The target was a glycosyltransferase family 61 protein from Brachyspira, possibly a single domain of it.

Target sequence: AKNVINVPDEKKIECENLFFSSFPCLVPSKPFKWECDKFLEFTKGLLNKCNIEFHDKIYISRKKVKTRNIINEKELLDILLPLGYKVIYPEDYSIAEQFCLFNKAKKIISVLGSGLTNIICCDKNTSLFGIVANVRYEDYHKYICSIKGMKYFEYIEDDPKNIHYFYNIKDRDKYNFSIDLERFKKVLEDFEKC

Starting antibody Fv, numbered sequentially along each chain: VH: EVQLQQSGAELVKPGASVKLSCTASGFTFTRSYMHWVKQRPEQGLEWIGRIEPRDGVAKYDPKFQGKATITADTSSNAAYLQLSSLTSEDTAVYFCARVTINKAYWGQGTLVTVSS VL: DIVLTQSPASLAVSLGQRATISCRASESLTESGVNHLHWYQQKPGQPPKLLIYRASKLQSGIPTRFSGSGSRTDFTLTINPVEADDVATYYCQQNLYVVLAFGGGTKLEIK

This is the structural model for those sequences.
Amino acid sequence: AKNVINVPDEKKIECENLFFSSFPCLVPSKPFKWECDKFLEFTKGLLNKCNIEFHDKIYISRKKVKTRNIINEKELLDILLPLGYKVIYPEDYSIAEQFCLFNKAKKIISVLGSGLTNIICCDKNTSLFGIVANVRYEDYHKYICSIKGMKYFEYIEDDPKNIHYFYNIKDRDKYNFSIDLERFKKVLEDFEKC
Amino acid sequence: EVQLQQSGAELVKPGASVKLSCTASGFTFTRSYMHWVKQRPEQGLEWIGRIEPRDGVAKYDPKFQGKATITADTSSNAAYLQLSSLTSEDTAVYFCARVTINKAYWGQGTLVTVSS
Amino acid sequence: DIVLTQSPASLAVSLGQRATISCRASESLTESGVNHLHWYQQKPGQPPKLLIYRASKLQSGIPTRFSGSGSRTDFTLTINPVEADDVATYYCQQNLYVVLAFGGGTKLEIK
């Protein structure tokens, strides 16, 4: 289960009665600062379960998920692997393990989406490089980074030829996309310097 | 290839202290936790504690609080276990270990014998 | 503290037969579908050797006659068929928290 079950705001919250994976209500909208603070306190307890190898640089792959994938991910990885990025498939990790990976990372590259709520667990000195297709741009990851004091970089794919909707039906959630590697590299250069 | 090389056997007197070393190679020392495990003769495995070399923070099993001190030196890629106020109960083989999701690497063990 | 109880403490099995070793945890070791329970083999004078990680996943280089199963609080290591090289002590180990806690061990001998 990945959902957070909250009691109403006016009641005491018993953390042991909340499912760890029941925190999705923070993903679809910009959380209030107090909600982020409560989640951060919750994640501190989970970080005591940090028992896996961690990495300074991680790339979060959607290869095992059908939507919002980078079609030319192989070519992207040819750029990232020599720079020391470890490819992470989130479904290979428990929720606590994912929190640990994000908390220990210094640089994170990922396609923006609801599965990136783990950035709340990041250290303030961690930098995020978001990859997004301009189907419907929202800035809530940028907002979360600003609350956390994290640096945020992004690549936006604007070319309609690079966006491939399923069944040729325009849908903000049912597409895959290619990225322009030369444009990506320019942002990546700045990201690597930070 | 991952290797954990431990220091040699120790023969020490009761009440003394000893410091054991575990030198790592073949992986990035600062990316993982280094664990220490005690095994008395003919007995099972007891976790002593672990250290995160990157920040130097160690955590211990409560029964080793005050007995064991775990440190790391990132310049030499070594973890250390110091045992204080030694008694016969401290006679054991001490292992260092590095654990990942799907691999575990162990040092060869260091025998500490406490004898008067 | 999570207590791991192994049974039996010792086991004698004929060559070619099945050996079954049980590990019971005082709390669930399952988190987000991941079982934080592992199996080790230790021969005299040697460090422990990882056999099975996450309850059921076979470590590379370990023969397929070793297998693991279970979830939550009840876990099983199976050796089938038992060979002479399998004489050892077997430990379950959990790392749900920062602690690496071990079971008491099961000594396997050949009849």

All structures and binding changes described here were computed predictions, not laboratory observations.

The first mutant, light tyrosine 97 to glutamine, was predicted to be neutral. Light Tyr97 had rested against target Lys49, whereas the glutamine hydrogen-bonded through its backbone to target Asn51. Light Val98 also lost its backbone bond with target Asn48. Gains and losses apparently balanced, and the starting design remained the parent.

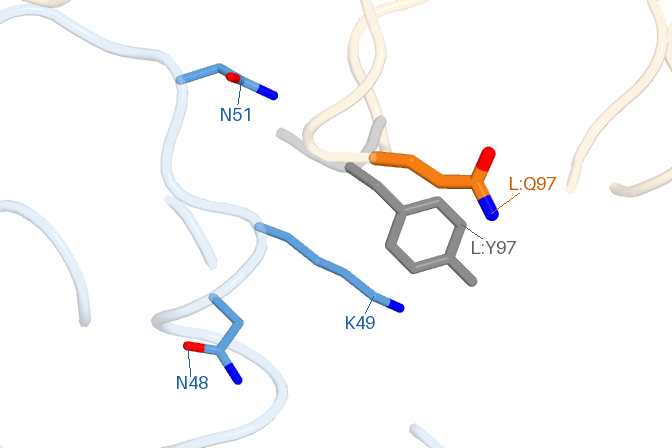
Light tyrosine 97 (old side chain, gray) to glutamine (new, orange), with target Asn48, Lys49 and Asn51 (blue). Here and below, any dashes link polar atoms that lie close in one sampled model; the discussion ignores those that don't recur across predictions.

Swapping heavy glutamate 52 to glutamine was predicted to impair binding. The glutamate had lain against target Phe54 and formed a salt bridge with target Lys104, and the mutant could not be placed reliably. Since glutamine is similar in size, the negative charge was probably what mattered.

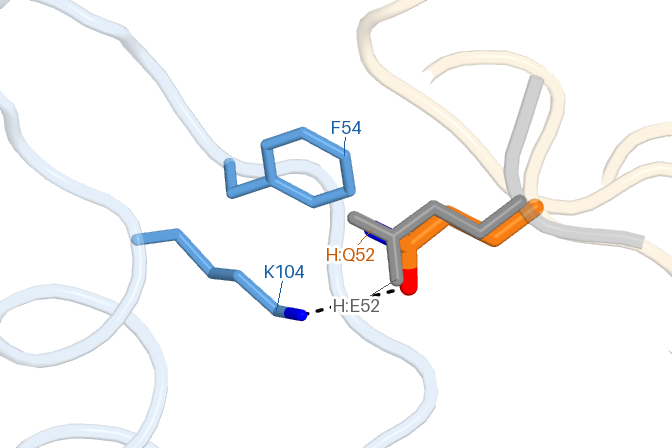
Heavy glutamate 52 to glutamine, with target Phe54 and Lys104.

With light glutamate 31 to valine, computed binding went down. The glutamate had hydrogen-bonded to target Ser94 and the backbone of target Ile95 and Ala96. A valine side chain cannot make such bonds, which may explain why no convincing bound arrangement emerged.

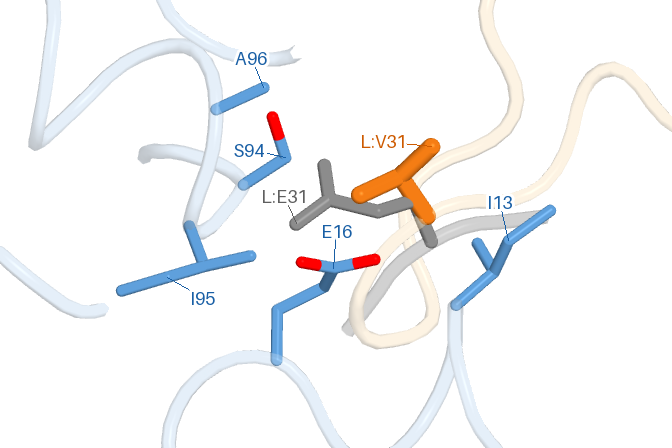
Light glutamate 31 to valine, with target Ser94, Ile95 and Ala96.

Light asparagine 95 to alanine came out far ahead in the prediction. The alanine gave up packing against target Asn51 but kept its own backbone hydrogen bond to that residue, and the backbone of light Leu96 added another. The smaller side chain plausibly let target Asn51 settle against the loop's main chain. This mutant became the parent.

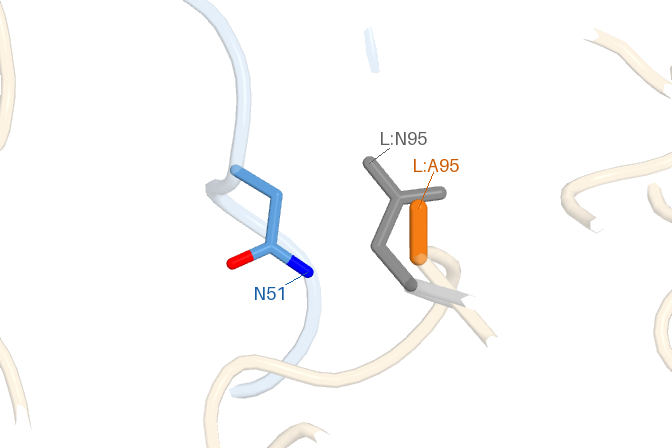
Light asparagine 95 to alanine, with target Asn51.

Heavy arginine 31 to glutamine, together with heavy threonine 100 to serine, was predicted to improve binding. Heavy Gln31 kept the backbone pairing with target Phe54, added packing along target Phe54, His55 and Asp56, and hydrogen-bonded to that aspartate's backbone. Heavy Ser100 touched target Glu53 as threonine had, while heavy Ile101 reached target Glu97. The swaps' separate contributions were unresolved, and both were carried forward.

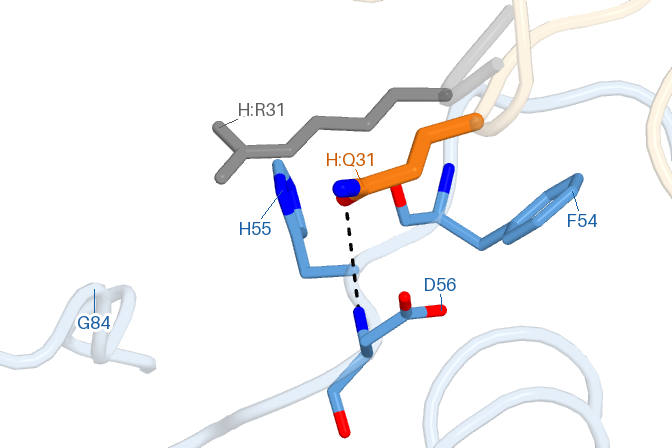
Heavy arginine 31 to glutamine, with target Phe54, His55 and Asp56.

Changing heavy valine 99 to isoleucine left computed binding about level. Valine had only grazed target Asn51, and isoleucine only grazed target Glu53, while heavy Ile101 lost contact with target Glu97. The extra carbon seemed to find little to bury against, and the parent was kept.

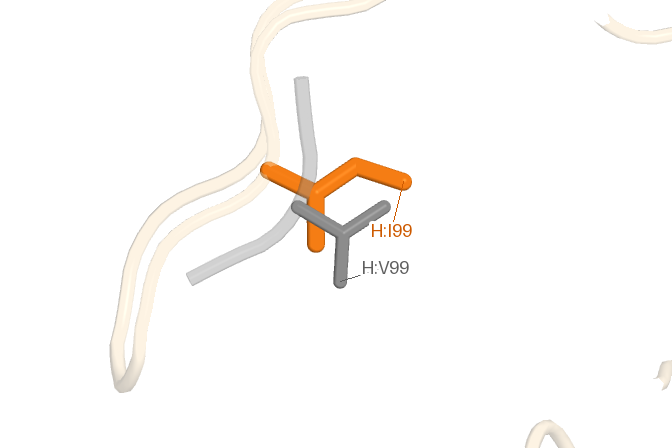
Heavy valine 99 to isoleucine, with no target residue near enough to show.

Combining light serine 32 to aspartate with light tyrosine 97 to glutamine was predicted to be deleterious. The aspartate preserved serine's contacts with target Ile95, while the glutamine lost the ring's packing against target Lys49. Light Glu31 lost its bonds to the backbone of target Ile95 and Ala96, as did heavy Gln31 at target Asp56. New contacts from heavy His35 and light Val98 did not compensate. Since the glutamine had been neutral in an earlier parent, the aspartate was the likelier cause, perhaps by repelling light Glu31.

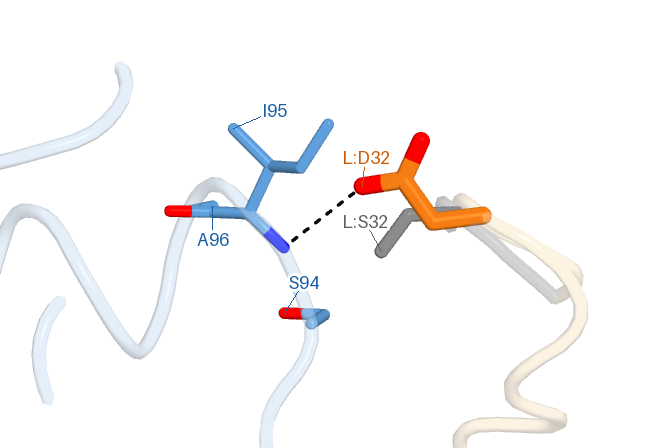
Light serine 32 to aspartate, with target Ser94, Ile95 and Ala96.

Heavy tyrosine 33 to valine, paired with light glutamate 31 to arginine, came out far behind in the prediction. No dependable complex was modelled. The swaps removed both a ring spanning target Cys50, Asn51, Ile52 and Phe54 and a carboxylate bonding to target Ser94 through Ala96. Either loss could have been responsible.

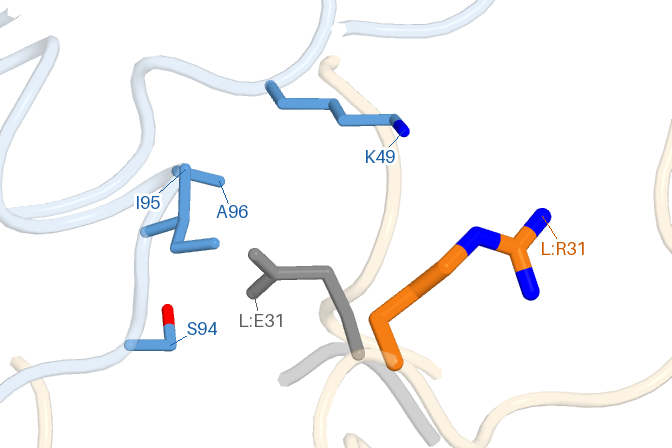
Light glutamate 31 to arginine, overlaid on the parent's pose, with target Lys49, Ser94, Ile95 and Ala96.

On swapping light serine 32 to leucine, computed binding went down sharply. Serine had nestled against target Ile95 and hydrogen-bonded to its backbone, whereas the mutant's position on the target was uncertain. Leucine was probably too bulky and nonpolar for this spot.

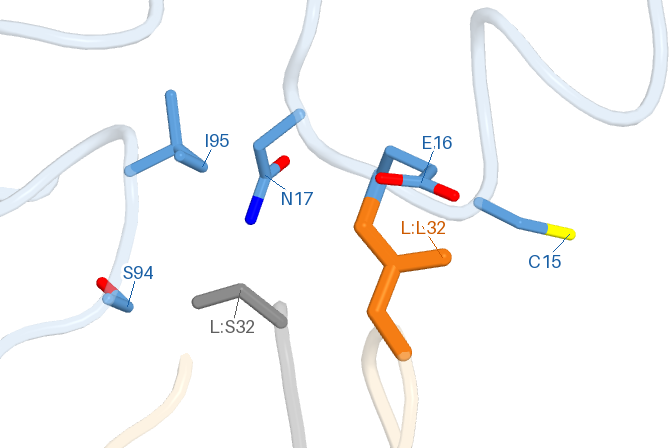
Light serine 32 to leucine, with target Cys15, Glu16, Asn17, Ser94 and Ile95.

A mutant carrying heavy serine 100 to threonine and light serine 32 to aspartate was predicted to impair binding. Both positions kept their contacts, and the aspartate also touched target Ser94. However, light Glu31 traded its bonds to target Ser94 and Ile95 for a salt bridge with target Lys49, and heavy Ile101 left target Glu97. Light Glu31 was thus disturbed in both aspartate mutants, which suggested that adjacent acids conflicted, although the aspartate was never tested alone.

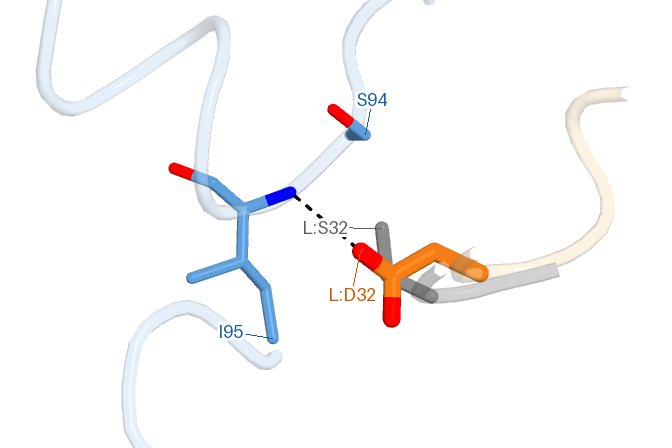
Light serine 32 to aspartate, with target Ser94 and Ile95.

Light tyrosine 97 to phenylalanine came out about even in the prediction. Both residues leaned on target Lys49 and bonded through their backbone to target Asn51, so the hydroxyl appeared dispensable. The parent retained tyrosine.

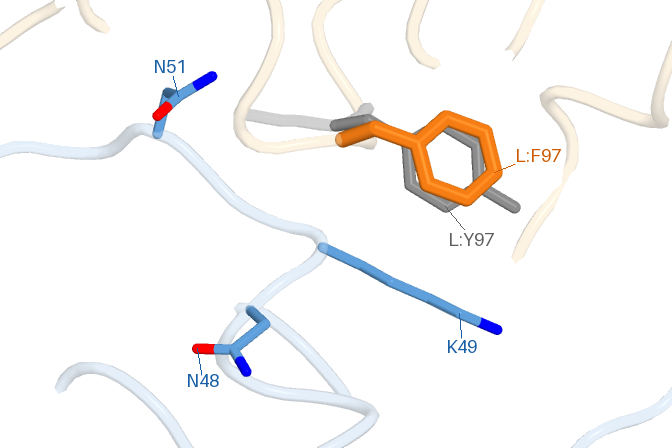
Light tyrosine 97 to phenylalanine, with target Asn48, Lys49 and Asn51.

The swap of heavy arginine 54 to glutamate was predicted to be strongly deleterious. Although close to the like charges of target Lys104 and Lys106, arginine had packed against target Phe54, paired with target Asp56 and bonded to the backbone of target Lys104. Glutamate merely brushed target Lys106, and heavy Gln31 and Tyr33 also shed contacts. Arginine's specific interactions apparently outweighed any repulsion from the lysines.

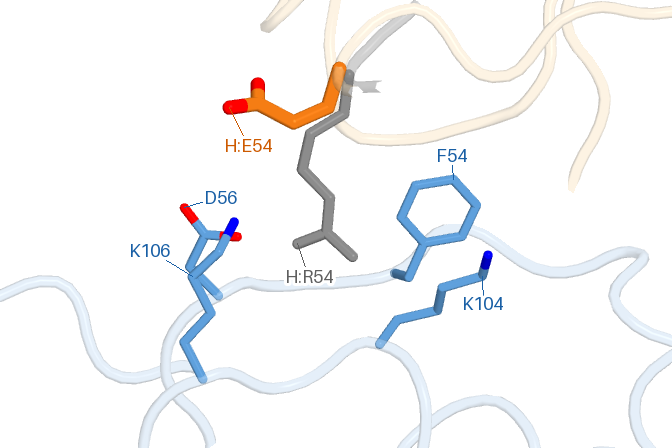
Heavy arginine 54 to glutamate, with target Phe54, Asp56, Lys104 and Lys106.

Heavy lysine 59 to isoleucine came out behind in the prediction. Lysine had scarcely reached target Leu47, and isoleucine made no lasting contact, so the position itself explained little. Heavy His35 and light Val98 gained contacts, but light Ala95 lost its backbone bond to target Asn51, a possible indirect cost.

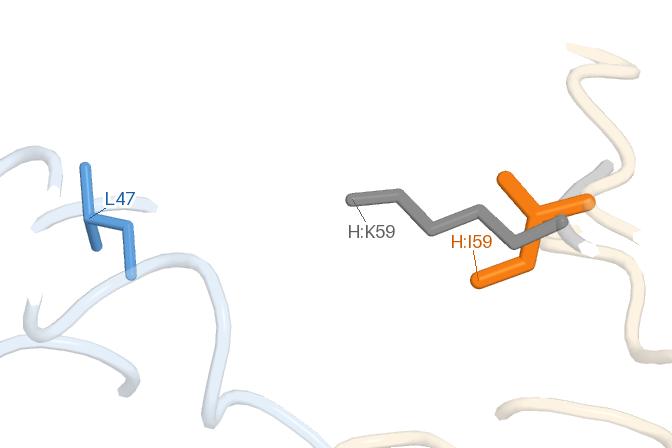
Heavy lysine 59 to isoleucine, with target Leu47.

With heavy serine 32 to asparagine, computed binding went up. Serine had only skimmed target Phe54, whereas asparagine packed against target Glu53. Heavy Ser100 gained a bond to that glutamate's backbone and contact with target Ile52, and heavy Lys103 formed a salt bridge with target Glu53. This fuller engagement seemed to outweigh the lost bond from heavy Gln31 to target Asp56. The mutant became the parent.

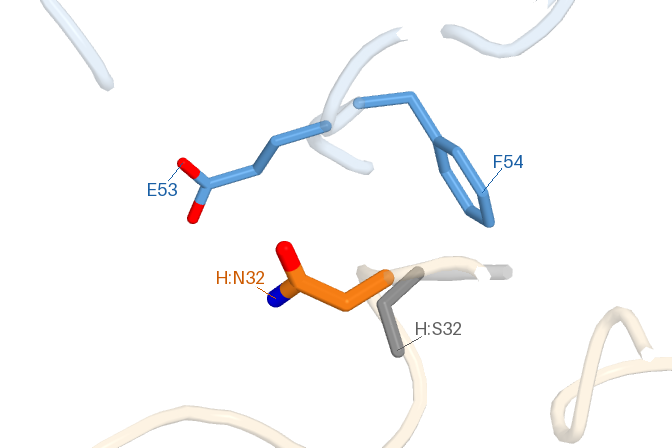
Heavy serine 32 to asparagine, with target Glu53 and Phe54.

Together, heavy valine 99 to isoleucine and heavy isoleucine 101 to arginine were predicted to impair binding severely. Heavy position 99 stayed marginal. The arginine kept the packing against target Ile52 and Tyr93, adding hydrogen bonds with target Asn51 and Asp92 and a salt bridge with target Glu97. The light chain gained contacts too, but heavy Tyr33 came away from target Cys50, Asn51 and Ile52. With the first swap neutral earlier, the long arginine plausibly shifted the interface at the expense of central packing.

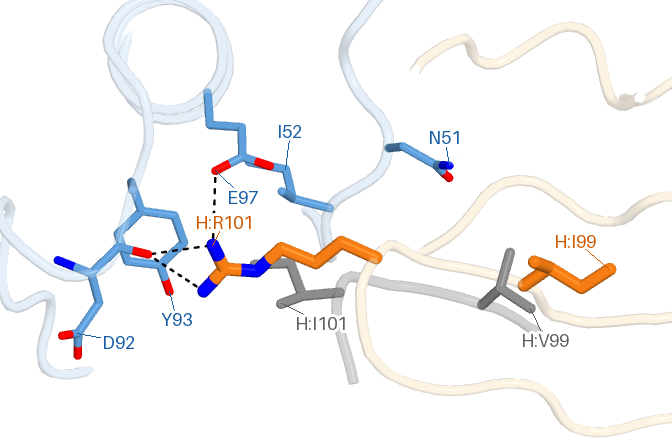
Heavy isoleucine 101 to arginine and valine 99 to isoleucine, with target Asn51, Ile52, Asp92, Tyr93 and Glu97.

For light leucine 100 to proline, computed binding went down steeply. Neither residue touched the target consistently, yet heavy Asn32 lost contact with target Glu53, and heavy Tyr33 with target Cys50 and Asn51. Proline's constrained backbone may have distorted the base of CDR-L3 and its fit against the heavy chain.

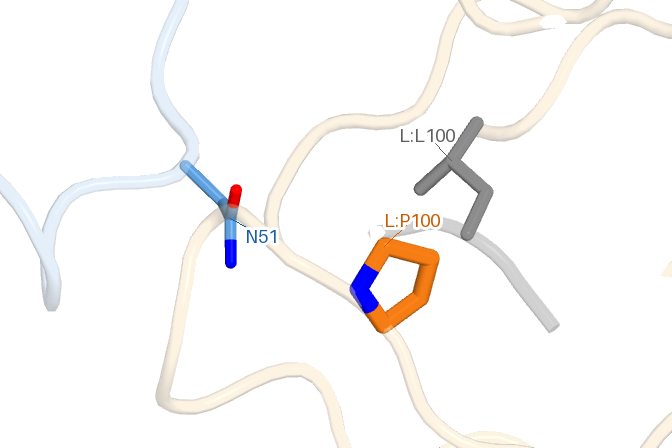
Light leucine 100 to proline, with target Asn51.

The best design overall carried light asparagine 95 to alanine, heavy arginine 31 to glutamine, heavy threonine 100 to serine and heavy serine 32 to asparagine. It came out far ahead of the start in the prediction, with a confidently modelled interface.

Final design: VH: EVQLQQSGAELVKPGASVKLSCTASGFTFTQNYMHWVKQRPEQGLEWIGRIEPRDGVAKYDPKFQGKATITADTSSNAAYLQLSSLTSEDTAVYFCARVSINKAYWGQGTLVTVSS VL: DIVLTQSPASLAVSLGQRATISCRASESLTESGVNHLHWYQQKPGQPPKLLIYRASKLQSGIPTRFSGSGSRTDFTLTINPVEADDVATYYCQQALYVVLAFGGGTKLEIK

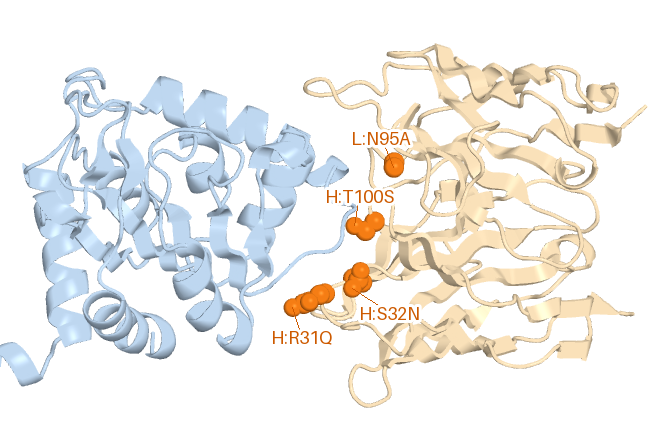
The whole final complex, with the target pale blue, the binder pale orange and side chains differing from the start as orange spheres.

The predictions favored a binder that gripped two target stretches, Asn48 to Asp56 and Asp92 to Glu97. The first was served by an aromatic ring at heavy 33, an acid at heavy 52 reaching nearby target Lys104, and arginine at heavy 54. Neutral amides suited heavy 31 and 32, with heavy Ser100, Arg98 and Lys103 gathered around target Glu53, and a small residue suited light 95 beside target Asn51. The second stretch favored glutamate at light 31 and a small, uncharged polar residue at light 32, with hydrophobic heavy Ile101 bridging both stretches. Light 97 and heavy 99 tolerated the single swaps tried.

The predictions argued against removing either glutamate, reversing the charge at heavy 54, or placing bulk at light 32, isoleucine at heavy 59 or proline at light 100. Less certainly, since these came only in paired swaps, they disfavored an acid at light 32, valine at heavy 33 and arginine at heavy 101.